The binder covered a mostly helical surface of a death domain-containing protein from Haloarculaceae. Aromatic and aliphatic side chains formed a hydrophobic patch there, bordered by several glutamates. The binder itself was a helical minibinder of 92 residues.

Target sequence: MDPLTPFDDDLIEQAAAEAGLDAVTLRERLVDHHDHAATTPGIDELVMEWRRFLPYEPLVERTADAYLLAVESSIWTEFGQQLSLSDTELRAIKSVHDAQARRVVDGSNFDGYDAMVLRR

Starting binder sequence: SEEFEEIMELIDEIIEILEDEDGDPEEIREVAMELIKAVKEAKNLSKEDAEEIIEKIDELFEKYRELGRPPGVLLPMMKIRLLRVYLLKAMQ

All structures and outcomes came from computation rather than experiment. Each design was made from the incumbent, the best binder up to that point, and compared with it.

## Design 1: R81E

The binder's Arg81, in helix 4, formed a salt bridge with the target's Glu49 and lay against its Phe53. In the predictions, variant R81E behaved as a severely compromised binder.

No reliable bound arrangement emerged, and the change was dropped. Reversing the charge probably turned an attraction to target Glu49 into repulsion.

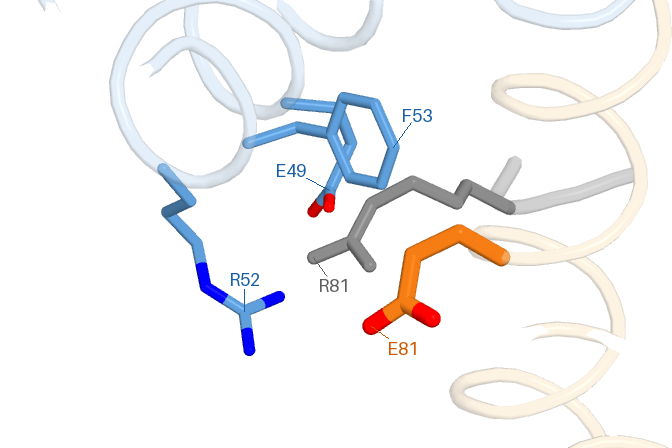
R81E near target Glu49, Arg52 and Phe53, with the old side chain in gray, the new one in orange and target residues in blue. Dashes in these pictures mark polar contacts in a single prediction; only those that persist from model to model count as bonds in the text.

## Design 2: R69E

Arg69, in the binder loop before helix 4, touched the target's Phe53 and Pro55 and paired with its Glu72. Our model estimated that R69E greatly diminished binding.

The variant could not be placed with confidence and was set aside. A carboxylate beside target Glu72 was likely unfavorable, although losing the arginine may have been enough by itself.

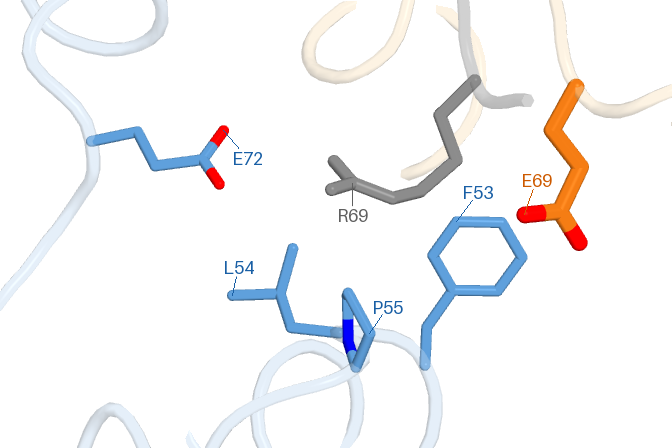
R69E with target Phe53, Leu54, Pro55 and Glu72.

## Design 3: A32G and R69G

Glycine replaced both the binder's Ala32, a helix 2 residue without consistent target contact, and its Arg69, the partner of target Phe53, Pro55 and Glu72. The A32G/R69G variant was predicted to bind far less tightly than the incumbent.

Its position on the target was uncertain, and neither change was kept. Glycine removed the arginine side chain and could also have loosened the helix or the loop, so the cause could not be isolated.

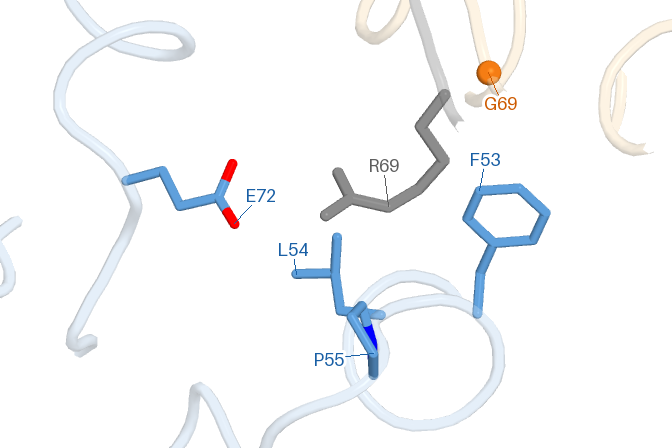
R69G with target Phe53, Leu54, Pro55 and Glu72.

## Design 4: V73N

The binder's Val73, just ahead of helix 4, only grazed the target's Glu78. When V73N was introduced, the computed verdict for binding was severe impairment.

No dependable complex was obtained, and valine stayed. Its slight contact did not explain so large an effect, though it may have helped shape the loop.

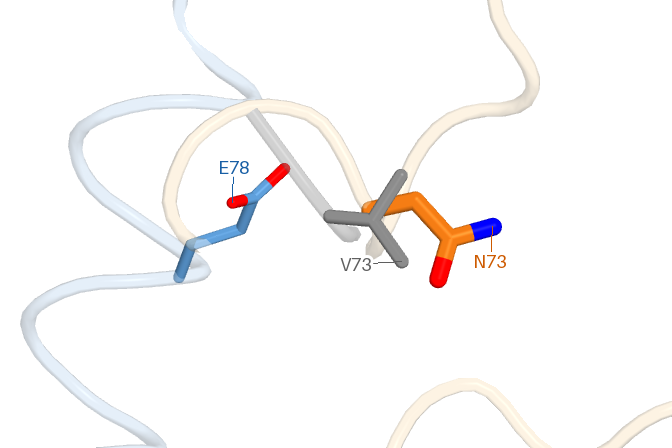
V73N beside target Glu78.

## Design 5: L75K and R81Y

In binder helix 4, Leu75 rested against target Glu78, Phe79 and Gln82 and made a backbone hydrogen bond to that glutamate, while Arg81 engaged target Glu49 and Phe53. Of the incumbent and the L75K/R81Y variant, the better predicted binder was the incumbent, by a wide margin.

The rejected variant gave no trustworthy view of its contacts. Lysine may have put a charge in a partly buried site, and tyrosine could not preserve the salt bridge. Either or both could have been responsible.

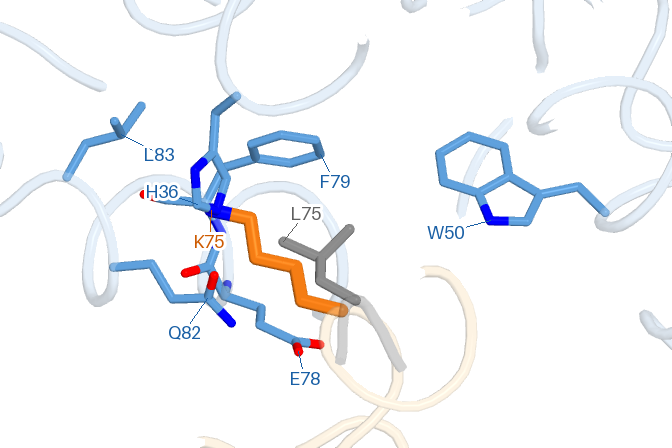
L75K, with the variant laid onto the earlier design's pose, near target Trp50, Glu78, Phe79 and Gln82.

## Design 6: K40E

Lys40, in binder helix 2, made only marginal contact with the target's Thr40. Variant K40E behaved in the model as a binder roughly equivalent to the incumbent.

Glutamate brushed the same threonine just as lightly, which suggested that charge mattered little at this edge of the site. Lysine was retained.

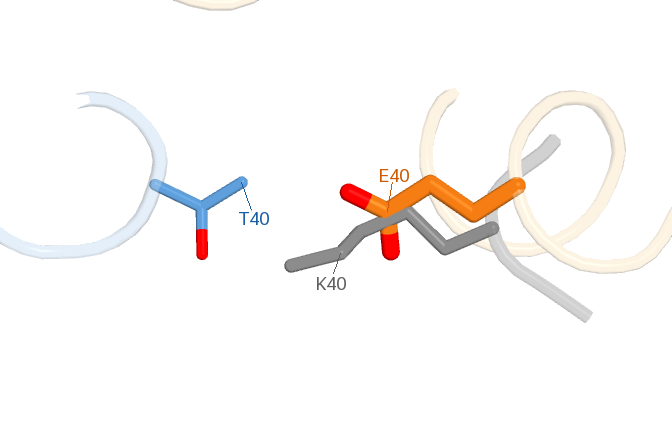
K40E beside target Thr40.

## Design 7: R69H

Histidine replaced the binder's Arg69, which lay along target Phe53 and Pro55 and reached target Glu72. Our model estimated that R69H sharply diminished binding.

The complex was again unresolved, and arginine stayed. Glutamate, glycine (in a double change) and histidine all lacked arginine's length and dependable positive charge, so the loop plausibly relied on one or both.

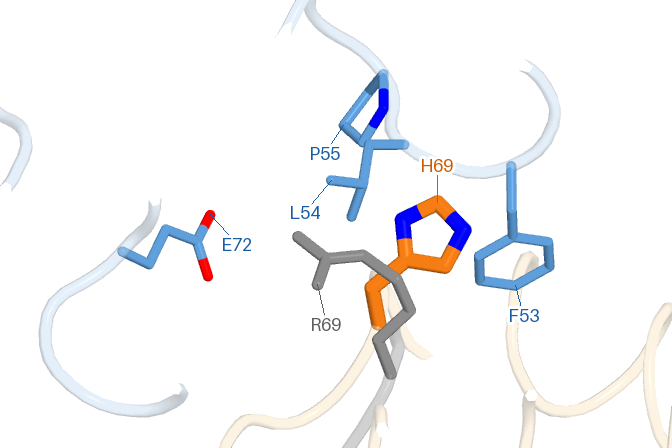
R69H with target Phe53, Leu54, Pro55 and Glu72.

## Design 8: K79Q

Lys79, in binder helix 4, scarcely reached the target's His36 and Thr39. The modelled complex with the K79Q variant held together more tightly, and this design became the incumbent.

Gln79 formed hydrogen bonds with target His36 and Gln82. An amide can both donate and accept such bonds, which probably suited these neutral polar neighbors better than lysine did. Elsewhere, the binder's Arg29 bonded to target Gln81, and its Met78 and Val85 gained contact with target Leu54 and Glu49, respectively. Among the losses was the salt bridge from binder Arg69 to target Glu72, hinting that this arginine offered more than an ion pair.

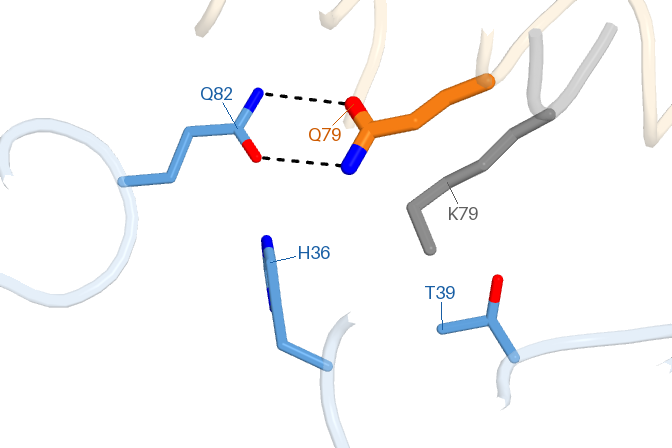
K79Q with target His36, Thr39 and Gln82.

## Design 9: F61M and P76I

The binder's Phe61, in helix 3, leaned on target Phe53, and its Pro76, in the first turn of helix 4, skimmed target Glu78 and Gln82. With F61M and P76I introduced, the predicted verdict was improved binding, and both were carried forward.

Met61 kept the contact with target Phe53, while Ile76 added a backbone hydrogen bond to target Glu78. Proline lacks an amide hydrogen, so replacing it supplied a donor at the start of a helix, a favorable place for a carboxylate. That was a plausible source of the gain, but neither change was tested alone. The binder's Leu75 also gained contact with target Trp50, and its Gln79 lost the bond to target His36.

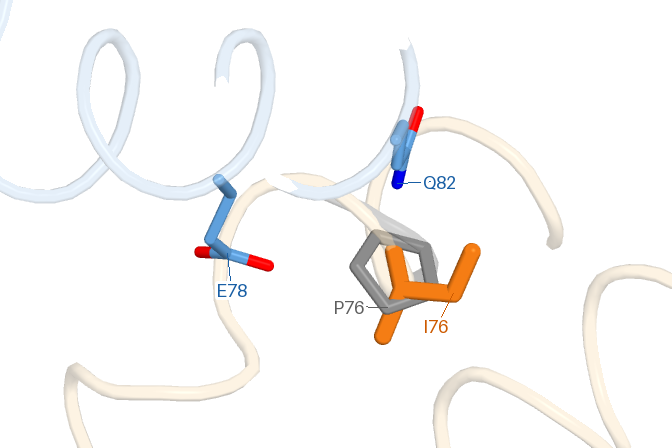
P76I with target Glu78 and Gln82.

## Design 10: L75F

The binder's Leu75 now nestled against target Trp50, Glu78 and Phe79. Between the incumbent and the L75F variant, the incumbent was computed to be the better binder, so leucine remained.

Phenylalanine preserved those contacts and the backbone bond to target Glu78, and also reached target His36, Ile75 and Gln82. However, binder Met78 lost touch with target Ile75. The ring may have crowded its neighbors, a reminder that touching more residues need not mean fitting better.

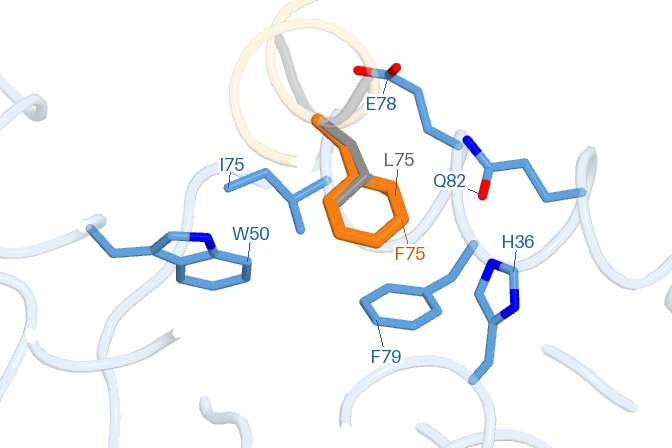
L75F among target His36, Trp50, Ile75, Glu78, Phe79 and Gln82.

## Design 11: M78W

Met78, in binder helix 4, sat in the hydrophobic patch formed by target Trp50, Phe53, Leu54 and Ile75. Variant M78W was predicted to behave as a much weaker binder.

It found no convincing position and was discarded. The rigid indole was probably too bulky for a space to which slender, flexible methionine could adapt.

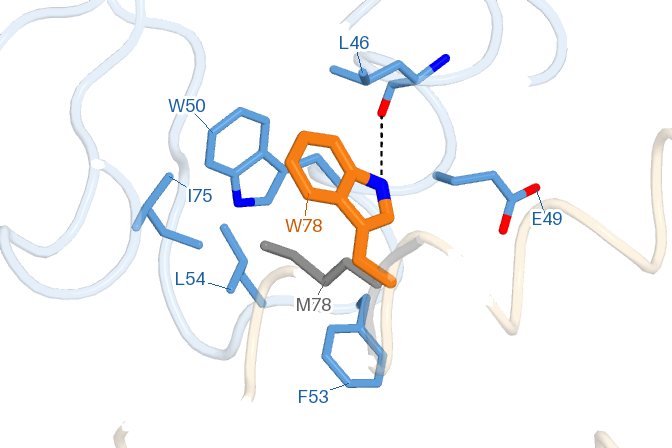
M78W among target Leu46, Glu49, Trp50, Phe53, Leu54 and Ile75.

## Design 12: K89R

Lys89, near the end of binder helix 4, lay against the target's Glu45 in a salt bridge. Our model estimated that K89R left binding essentially unchanged, and the incumbent stood.

Arginine reproduced both interactions, so either cation appeared adequate. The binder's Leu74 lost contact with target Phe53 at no evident cost.

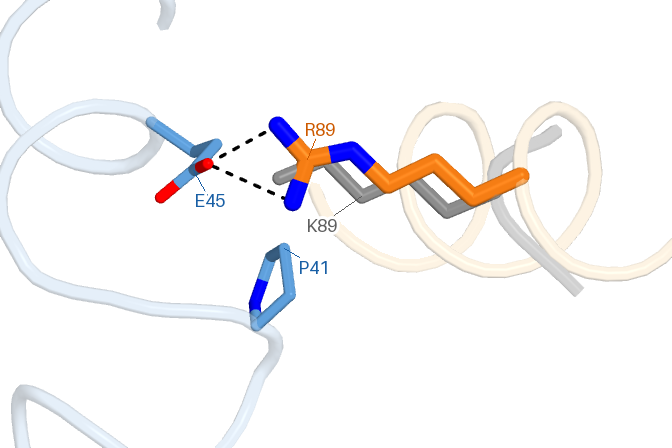
K89R with target Pro41 and Glu45.

## Design 13: L74N

Leu74, at the start of binder helix 4, touched target Phe53, Leu54 and Ile75, and its backbone bonded to target Glu78. The L74N variant was predicted to bind more tightly than the incumbent and took its place.

Asn74 kept the backbone bond and the contact with target Ile75, and added a hydrogen bond to target Ser74. The backbone of binder Val73 now also engaged target Glu78, and binder Arg69 regained its salt bridge with target Glu72. A small polar side chain apparently let this region settle into a better network. That seemed to outweigh some lost hydrophobic contact at the binder's Leu75 and Met78, and the approach of its Arg84 to the like-charged target Arg52.

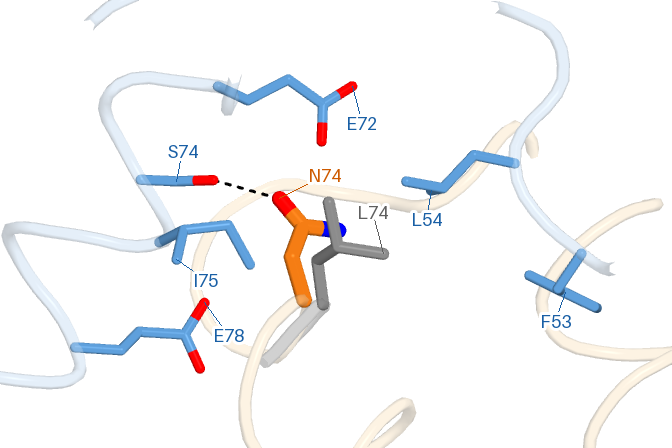
L74N with target Phe53, Leu54, Glu72, Ser74, Ile75 and Glu78.

## Design 14: N74K and V85Y

The binder's Asn74 engaged target Ser74, Ile75 and Glu78, while its Val85, farther along helix 4, rested on target Glu45 and Glu49. When N74K and V85Y were introduced, the modelled verdict was greatly impaired binding, and neither was adopted.

Lys74 traded the bond to target Ser74 for a salt bridge with target Glu72. Tyr85 reached target Pro41 and hydrogen bonded to target Glu49. Meanwhile, the binder lost the contact of Met61 and the hydrogen bond of Arg65 with target Phe53, as well as the bond from its Lys40 to target Thr40. One or both larger side chains may have shifted the binder away from these supports.

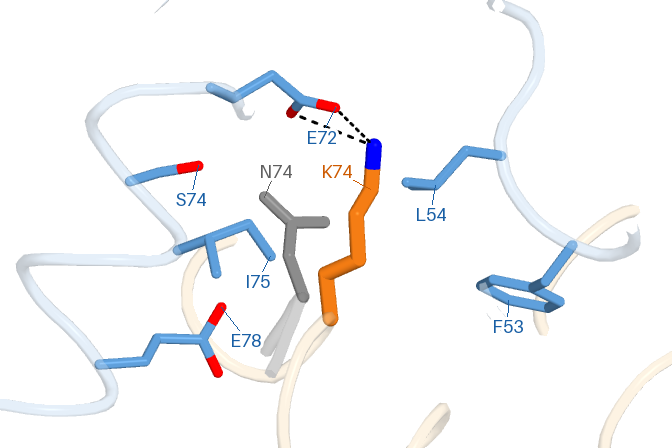
N74K with target Phe53, Leu54, Glu72, Ser74, Ile75 and Glu78.

## Design 15: A32L and L82A

The binder's Ala32 had no lasting target contact, whereas its Leu82, in helix 4, spanned target Thr40, Pro41, Glu45, Leu46 and Glu49. Of the incumbent and the A32L/L82A variant, the incumbent was by far the better predicted binder and was kept.

Leu32 still made no regular contact, and Ala82 no longer reached target Thr40 or Glu49. Binder helix 2 gained some contacts, but the same supports at its Lys40 and at helix 3 were lost as in the previous design. Alanine probably left a gap, though added bulk at position 32 could also have disturbed the fit.

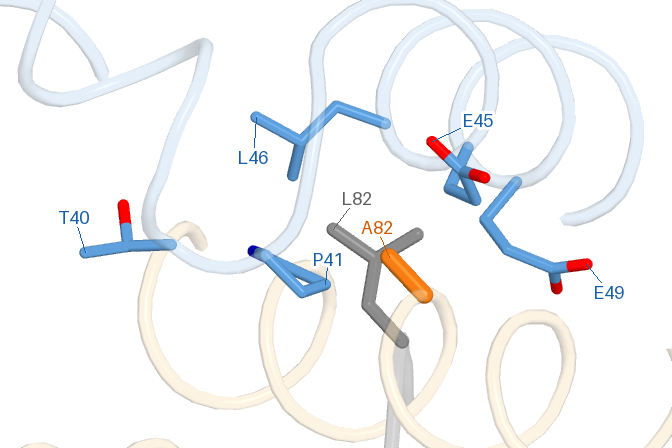
L82A with target Thr40, Pro41, Glu45, Leu46 and Glu49.

## Design 16: R65H

Arg65, in binder helix 3, lay against the target's Phe53 and hydrogen bonded to its backbone. Variant R65H behaved computationally as a compromised binder and was not kept.

Histidine still touched that phenylalanine but lost the hydrogen bond, probably because it was too short. The backbone bond from binder Val73 to target Glu78 also disappeared.

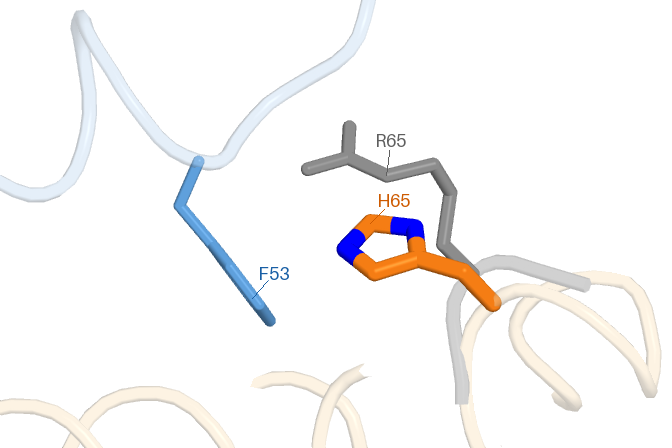
R65H beside target Phe53.

## What the predictions favored

The best binder overall was design 13, which carried F61M, L74N, P76I and K79Q and was predicted to bind far better than the starting design, with a confidently modelled interface.

Final binder sequence: SEEFEEIMELIDEIIEILEDEDGDPEEIREVAMELIKAVKEAKNLSKEDAEEIIEKIDELMEKYRELGRPPGVNLIMMQIRLLRVYLLKAMQ

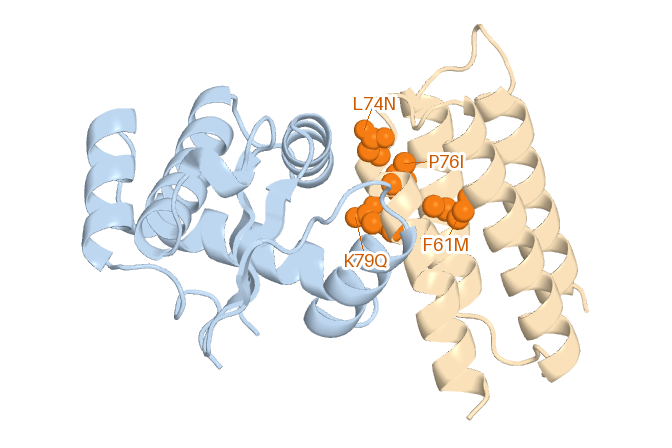
The final complex, with the target in pale blue, the binder in pale orange and the side chains that differ from the start as orange spheres.

The predictions favored an interface built on binder helix 4, with medium-sized hydrophobic side chains at Leu75, Met78 and probably Leu82 covering the target's nonpolar patch. At the start of that helix, the backbone of binder residues 73 to 76 held target Glu78, an arrangement that went with valine at 73 and no proline at 76. Neutral amides at binder positions 74 and 79 suited target Ser74 and Gln82.

Around this core, the predictions favored long, positively charged binder side chains: Arg81 for target Glu49, Arg69 for target Pro55 and Glu72, and Arg65 for the backbone of target Phe53, a residue also flanked by the binder's Met61 and Tyr64. Binder position 89 accepted lysine or arginine, and position 40 tolerated a charge reversal.

The changes to avoid were acidic residues facing the target's glutamates, shorter replacements for those three arginines, and aromatic bulk at binder positions 75 and 78. Lysine at 74 or 75, alanine at 82 and tyrosine at 85 also looked unfavorable, though each was tested only alongside another change.